The target is an NFACT RNA-binding domain-containing protein from Acidobacteriota.

Target sequence: MKQTDYHIFRVGDWEVVVGKTALANDQLSIKTGKPKDFWFHIAGMPGSHVIARHPEHPDSCPREIRRVAAGLAAYFSKARKGGTCTVHWTTCSQVKKRPGAPAGQVVLKKFDVMKVKPLDPQALED

Starting binder, a nanobody numbered sequentially along its chain: QVQLQESGGGLVQAGGSLRLSCAASGNTFSTKQMGWYRQAPGKEREFVAAILRSGFTLYADSVKGRFTISRDNAKNTVYLQMNSLKPEDTAVYYCASKSNGYWGQGTQVTVSS

Folding the sequences together gives this model.
């Protein structure tokens, strides 16, 4: 019994989780993600919601982990086959669901941007 | 059981280099993410570097560009090449297979100023 709705990658002490469906994205972003967990999504187009989390130090996400998570957000979007993409990132505390919004649709109170190439998840397989 | 044994630690002056080795026994090495962690006195153990089965590597920001993790599957050994060492690198260094929960006993690295 398991995460048929999510991809889960472990890199160092970090866990990076990718939602596979609009409902999984809502669950990940609003319910599963803790306030200090990091959140990533491709800018300006549909794509998976991605969180990066750490069991003890969630508030200090290293640059390399942010690049992995952002690269996966780009990969699990319509930008998969393109070059460098813009990805929005923030903490789950800044991600809100308006009442009645469609599944997978959220608003961000505050975010930063980063540019990354899509990351093939096969590079992260163990 | 799986055993991990670190070696290569010692005393070195700032700016110097050391190469740590971690020999693994059993069948953990070739199929799992391997990593290096370190713990300075009075501090929590912190991540240093990891290498995945695929060869993908990850480094803590404080060591990136100075440290290199590598593995030799034929020898069941993972390495940490540490260059441009600084006094703040002083710690006990541990080899680990985190997915299995196995840790080595550690090797002391002391960097004098």
């Amino acid at each position: 019994m398991k995460q048929t709705d999510y991809h889960i990658f472990r890199v160092g002490d970090w866990e990076v989780v990718v939602g596979k469906t609009a409902l999984a994205n809502d669950q990940l972003s609003i319910k599963t993600g803790k306030p200090k967990d990091f959140w990533f999504h491709i800018a300006g187009m549909p794509g998976s919601h991605v969180i990066a989390r750490h069991p003890e130090h969630p508030d200090s996400c290293p640059r390399e982990i942010r690049r992995v998570a952002a690269g996966l957000a780009a990969y699990f979007s319509k930008a998969r086959k393109g070059g460098t993409c813009t990805v929005h990132w923030t903490t789950c505390s800044q991600v809100k669901k308006r009442p009645g919004a469609p599944a997978g649709q959220v608003v961000l109170k505050k975010f930063d941007v980063m540019k990354v190439k899509p990351l093939d998840p096969q590079a992260l397989e163990d | 059981q799986v055993q991990l044994q670190e070696s290569g630690g010692g005393l070195v002056q700032a700016g110097g280099s050391l190469r740590l080795s971690c020999a693994a026994s059993g069948n953990t090495f070739s199929t799992k993410q391997m990593g290096w962690y370190r713990q300075a006195p009075g501090k929590e153990r912190e991540f240093v570097a990891a290498i995945l089965r695929s060869g993908f590597t990850l480094y803590a920001d404080s060591v990136k560009g100075r440290f290199t993790i590598s593995r030799d599957n034929a020898k069941n050994t993972v390495y940490l090449q540490m260059n441009s060492l600084k006094p703040e690198d002083t710690a006990v260094y541990y080899c680990a297979s985190k997915s299995n929960g196995y840790w080595g006993q550690g090797t002391q690295v002391t960097v004098s100023s």

All structures and binding outcomes here are predictions from computer models of the complex, not measurements.

Suppose p.Gln33Asn and p.Leu58Ile are introduced together into the parent, for now the starting binder. What happens to binding? It is predicted to weaken greatly. In the parent, Gln33 of CDR1 hydrogen-bonds to the backbone of target Arg10 and Gly12, while Leu58 of CDR2 rests against target Val11, Glu64 and Ile65. The mutant has no reliable modelled pose, and this pairing cannot show which mutation is responsible. Neither is kept.

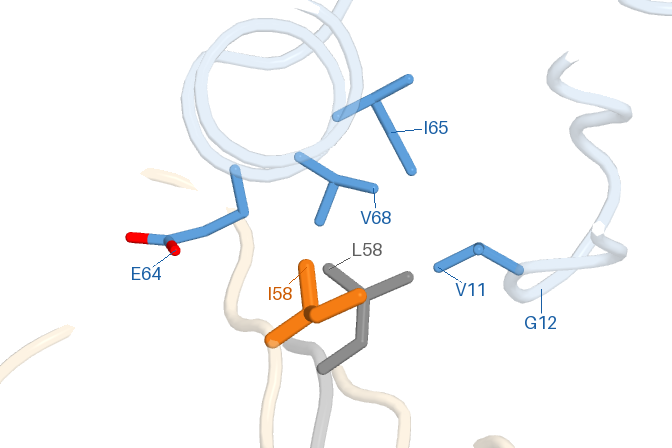
The p.Leu58Ile site near target Val11, Glu64 and Ile65, with the old side chain gray, the new one orange and target residues blue. Only one of the repeated predictions is pictured each time, with dashes for its possible hydrogen bonds; some don't hold up in repeat predictions, and the text doesn't count them.

Is the p.Ser54Tyr mutant worth pursuing? No, its predicted binding is far worse. The binder's Ser54, in CDR2, hydrogen-bonds to the backbone of target Ala123, and with tyrosine no convincing complex emerges. Tyrosine also has a hydroxyl, but at the far end of a large ring, so it probably cannot fit this close approach to a helix.

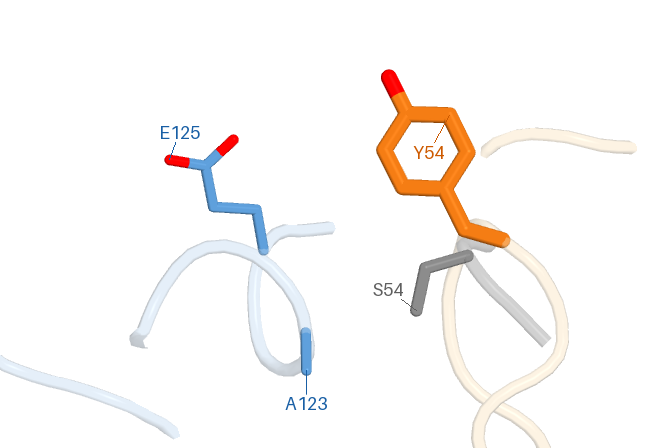
The p.Ser54Tyr mutant laid onto the parent's pose, beside target Ala123 and Glu125.

Before p.Tyr59Trp goes on the order sheet, does it hurt binding? Yes, predicted binding suffers badly. The binder's Tyr59, in CDR2, only grazes target Glu64, yet the tryptophan mutant has no dependable placement on the target. So faint a contact does not explain the loss, though the larger ring might disturb the binder's neighbouring residues.

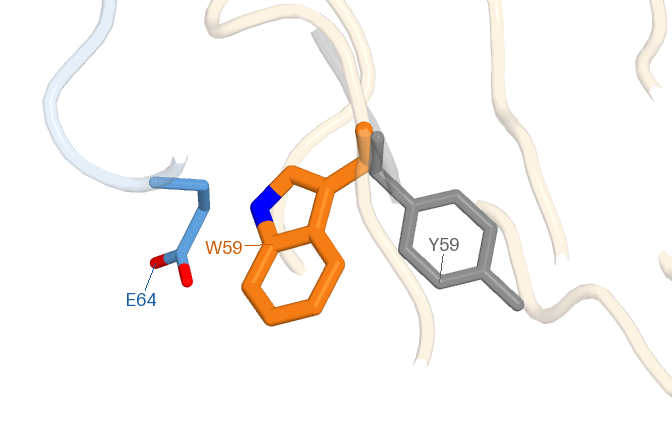
The p.Tyr59Trp site beside target Glu64.

Will p.Leu52Arg let the binder engage the target more strongly? No, it is expected to bind less strongly. The parent's Leu52, in CDR2, lies against target Leu124. Arginine keeps that contact and adds hydrogen bonds to the backbone of target Arg10 and Leu124, plus a salt bridge to target Asp126. The binder's Phe56 also meets target Ala123, and its Asp61 meets target Pro62 and Arg63. However, the binder's Gln33 loses both hydrogen bonds to the target backbone, which may outweigh these gains. The parent stays.

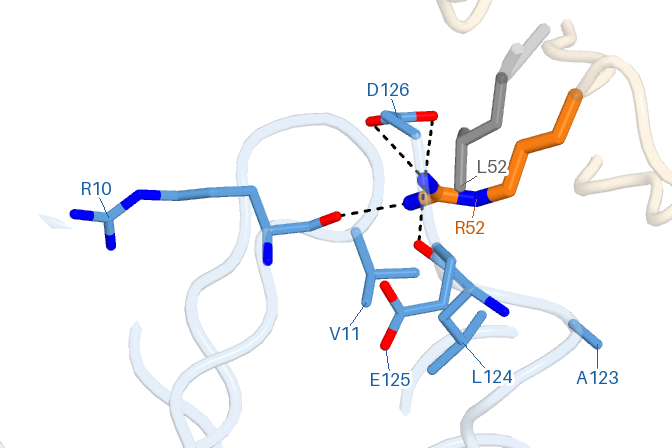
The p.Leu52Arg site with target Arg10, Leu124 and Asp126.

Is p.Lys32His affinity-enhancing, affinity-reducing or affinity-neutral? It is predicted to be about neutral. The binder's Lys32, in CDR1, only brushes target Asp126, and histidine makes no lasting contact. The lysine's charge apparently contributes little from this distance, and the mutation is not adopted.

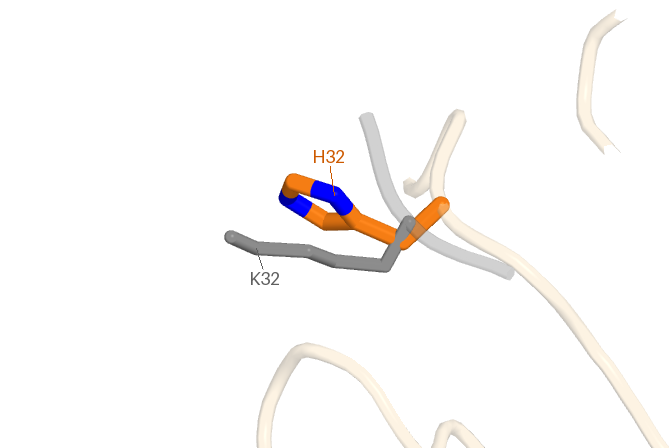
The p.Lys32His site, with no target residue close enough to be drawn.

Does p.Leu58Met sacrifice binding strength? Yes, the models predict a large loss. Leucine at binder position 58 sits against target Val11, Glu64 and Ile65, whereas the methionine mutant finds no credible pose. Both side chains are hydrophobic, so the difficulty may be methionine's greater length and flexibility.

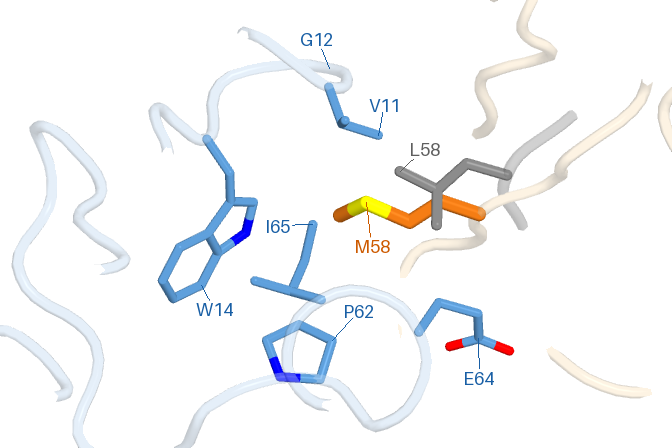
The p.Leu58Met site among target Val11, Pro62, Glu64 and Ile65.

Suppose the binder receives both p.Phe56Ile and p.Lys98Asp. How does binding respond? It is expected to weaken sharply. The parent's Phe56, in CDR2, lightly touches target Val11 and Val68, and its Lys98, in CDR3, forms a salt bridge with target Asp13. The mutant yields no trustworthy complex. Aspartate could repel target Asp13, and isoleucine gives up a broad ring, but the two effects cannot be separated.

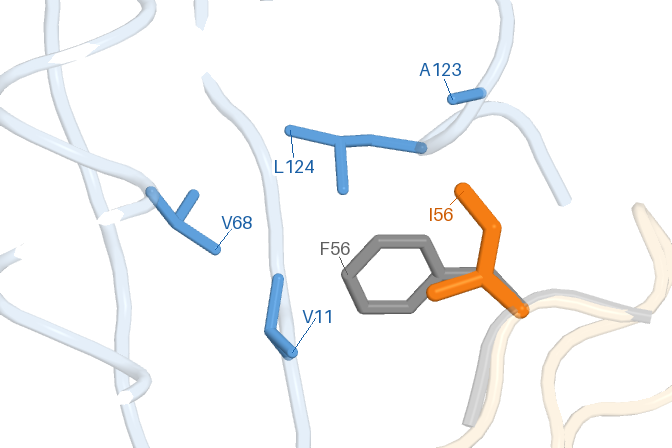
The p.Phe56Ile site, with the mutant laid onto the parent's pose, near target Val11, Val68, Ala123 and Leu124.

Is p.Lys98Asn worth taking further? No, it binds far worse in the prediction. The binder's Lys98 pairs with target Asp13, and the asparagine mutant has no well-defined pose. Short, neutral and polar, asparagine offers neither lysine's charge nor its stretch of hydrocarbon, so it plausibly removes an interaction without supplying another.

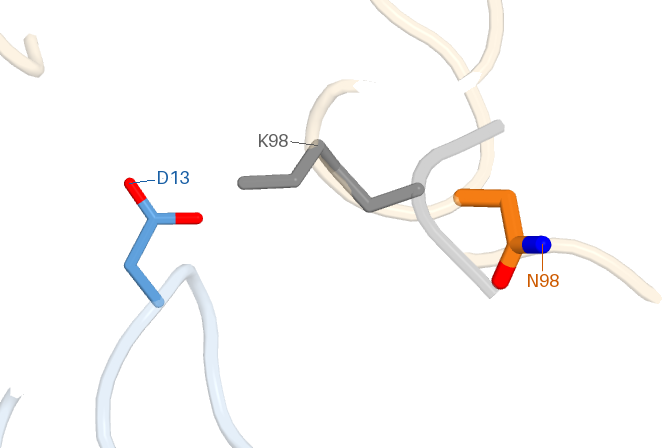
The p.Lys98Asn site beside target Asp13.

If p.Gln33Asn is ordered on its own, does binding suffer? Yes, severely, according to the prediction. The binder's Gln33 reaches the backbone of target Arg10 and Gly12, but with asparagine the complex cannot be modelled reliably. The amide is the same and the side chain one carbon shorter, which suggests that reach matters. This mutation alone could account for the first mutant's result, leaving the effect of p.Leu58Ile unknown.

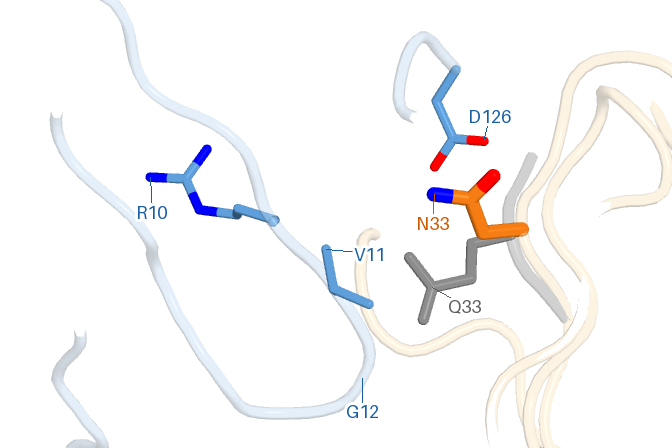
The p.Gln33Asn mutant laid onto the parent's pose, near target Arg10, Val11 and Gly12.

Will p.Phe56Asn give the binder a firmer hold? No, the predicted hold is much weaker. The parent's Phe56 only skims target Val11 and Val68, yet the mutant settles into no convincing pose. The ring lies near a hydrophobic patch that includes target Ala123 and Leu124, and a small polar amide is probably a poor cover for that surface.

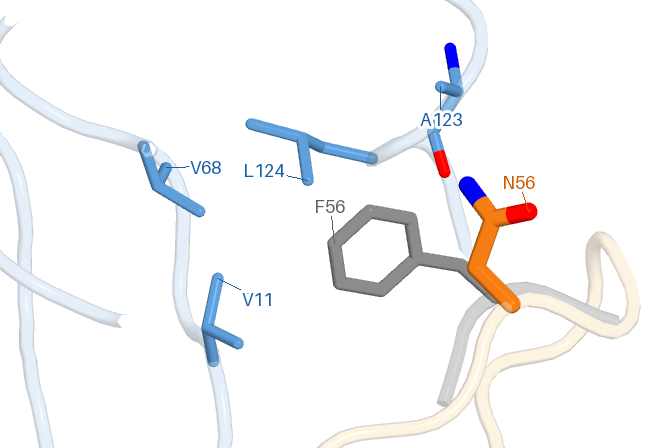
The p.Phe56Asn mutant laid onto the parent's pose, near target Val11, Val68, Ala123 and Leu124.

Does p.Leu58Trp count as enhancing, reducing or neutral for affinity? It is predicted to be strongly affinity-reducing. The binder's Leu58 fits against target Val11, Glu64 and Ile65, while tryptophan leaves the binding arrangement uncertain. Taken with the methionine result, this suggests little room for a longer or bulkier side chain.

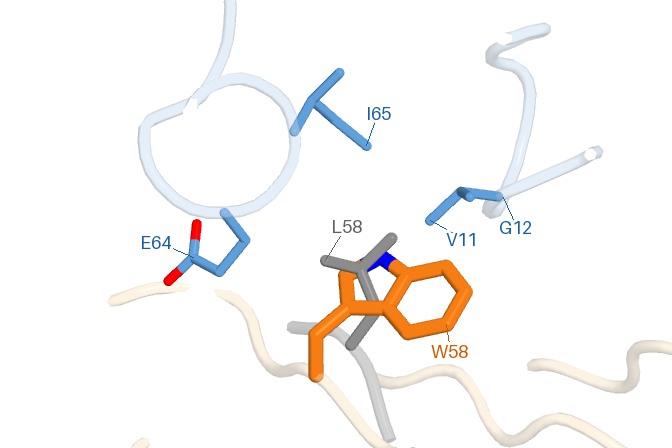
The p.Leu58Trp site near target Val11, Glu64 and Ile65.

Does p.Arg53Lys cost any binding strength? No, predicted strength is essentially preserved. The binder's Arg53, in CDR2, just reaches target Glu125, and lysine makes similarly glancing contact with target Glu125 and Asp126. The binder's Asp61 gains a hydrogen bond to the backbone of target Arg63, without evident benefit. Either positive side chain seems acceptable beside these acidic residues, and the parent is retained.

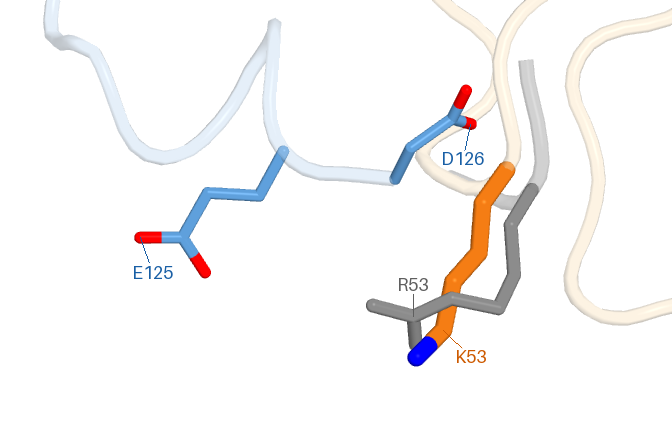
The p.Arg53Lys site beside target Glu125 and Asp126.

Suppose p.Leu52Phe is introduced. What becomes of binding? It is predicted to improve greatly. Where the binder's Leu52 contacts target Leu124, phenylalanine spans both Leu124 and Val11. The binder's Phe56 also settles against target Ala123, and its Asp61 hydrogen-bonds to the backbone of target Arg63. Two contacts disappear: the hydrogen bond from binder Tyr37 to target Asp13, and the packing of binder Leu58 against target Ile65. The ring probably fills the space between two hydrophobic target residues and, unlike arginine, spares the hydrogen bonds of the binder's Gln33. This mutant becomes the parent.

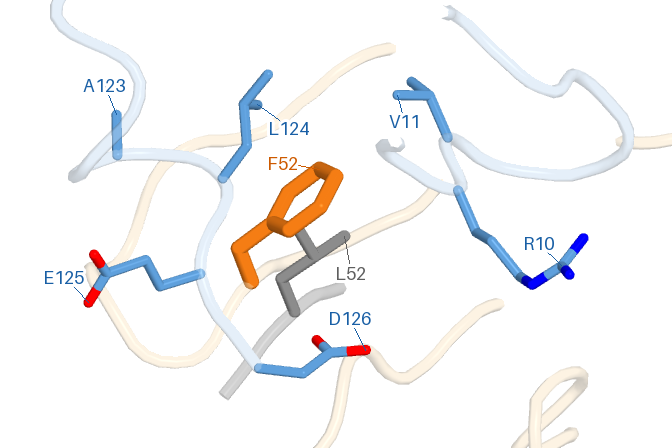
The p.Leu52Phe site with target Val11 and Leu124.

Is p.Thr31Leu worth adding to the new parent? Not for binding, which is predicted to stay about the same. The binder's Thr31, in CDR1, is only fleetingly in touch with target Asp126, and leucine has no stable partner, so its extra hydrophobic surface presumably goes unused. A hydrogen bond appears between the backbone of binder Thr57 and target Arg67 but brings no clear advantage. Threonine stays.

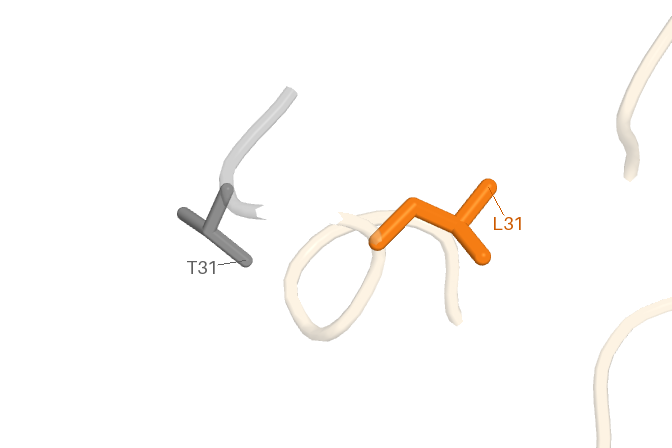
The p.Thr31Leu site, with the parent laid onto the mutant's pose and no target residue near enough to be drawn.

Before p.Lys98Ile is ordered, should any harm to binding be expected? No, it is predicted to help. The binder gives up the salt bridge from Lys98 to target Asp13, and isoleucine instead nestles against target Arg10 and Gly12. The binder's framework Tyr37 now packs against and hydrogen-bonds to target Asp13, while its Ser99 hydrogen-bonds to target Asp126. In this parent the charge is evidently dispensable. Isoleucine probably compensates with nonpolar packing that asparagine and aspartate could not readily supply. The mutation joins p.Leu52Phe in the parent.

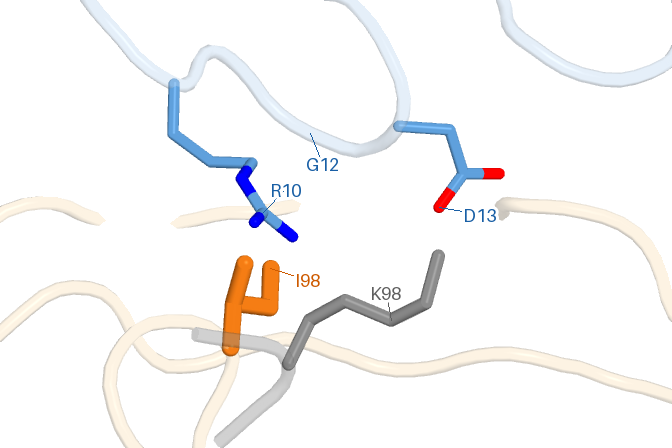
The p.Lys98Ile site with target Arg10, Gly12 and Asp13.

Will p.Thr31Arg make the binder engage more strongly? No, about as strongly, the models suggest. In the current parent, Thr31 has no persistent contact, and arginine merely brushes target Asp126. Opposite charges seem to gain little from so loose an encounter, and the parent is unchanged.

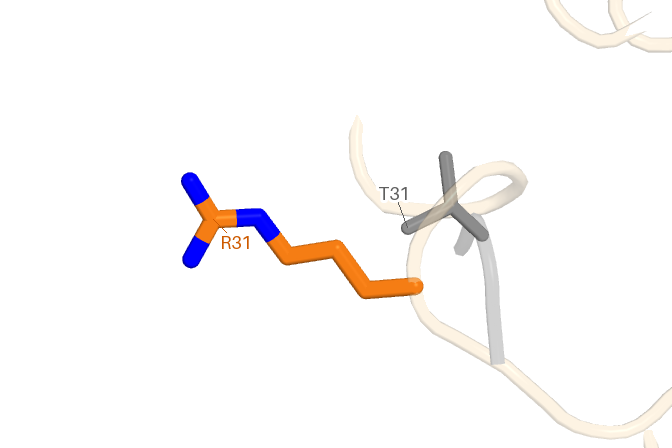
The p.Thr31Arg site, with no target residue within drawing range.

Is p.Thr31Arg combined with p.Leu58Val affinity-enhancing, affinity-reducing or affinity-neutral? The pair is predicted to be affinity-enhancing. Binder position 31 has no steady partner before or after. The parent's Leu58 contacts target Val11 and Glu64, whereas valine contacts only Val11. Since p.Thr31Arg alone is neutral in the same parent, p.Leu58Val is the likelier cause, although it is never tried alone. The contacts do not explain the gain, but a smaller side chain may seat more easily where methionine and tryptophan appear too large. Both mutations are kept.

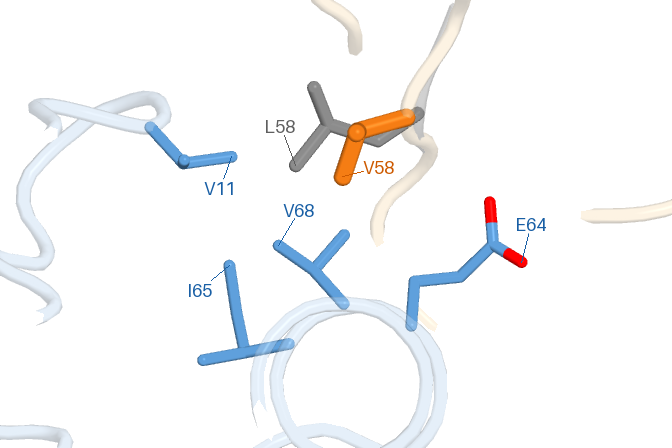
The p.Leu58Val site near target Val11, Glu64, Ile65 and Val68.

The best design overall carries p.Thr31Arg, p.Leu52Phe, p.Leu58Val and p.Lys98Ile. Its interface is modelled with confidence, and it is predicted to bind far better than the starting binder.

Final binder sequence: QVQLQESGGGLVQAGGSLRLSCAASGNTFSRKQMGWYRQAPGKEREFVAAIFRSGFTVYADSVKGRFTISRDNAKNTVYLQMNSLKPEDTAVYYCASISNGYWGQGTQVTVSS

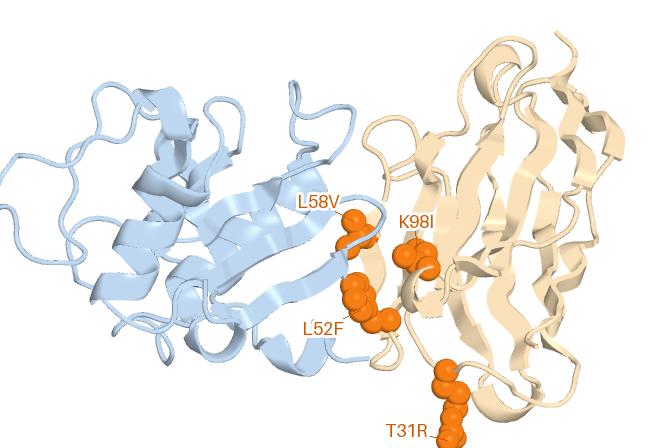
The whole final complex, with the target pale blue, the binder pale orange and the side chains that differ from the start shown as orange spheres.

Against this target, the predictions favor a well-fitted hydrophobic CDR2. Binder position 52 does best with phenylalanine, bridging target Val11 and Leu124. The binder's Phe56 is worth keeping, as it finally covers target Val68, Leu119, Ala123 and Leu124. Position 58 suits a compact side chain such as valine against target Val11, and position 54 a small serine that bonds to the backbone of target Ala123.

Around target Arg10, Gly12 and Asp13, the models favor glutamine at binder position 33 for backbone hydrogen bonds, and isoleucine at 98 for packing against target Gly12. The binder's Ser99 bonds to target Asp126. Its framework contributes too, though these residues are never varied: Phe47 lies against target Gly12, Tyr37 bonds to target Asp13, Asp61 meets target Pro62 and Arg63, and Lys64 forms a salt bridge with target Glu64.

The predictions argue against shortening the binder's Gln33, enlarging its Ser54, Leu58 or Tyr59, placing arginine at 52, or using asparagine at 56 or 98. Binder positions 31, 32 and 53 tolerate the mutations tried but offer no predicted gain on their own. Overall, the models favor snug nonpolar packing with the backbone hydrogen bonds intact over extra charged contacts.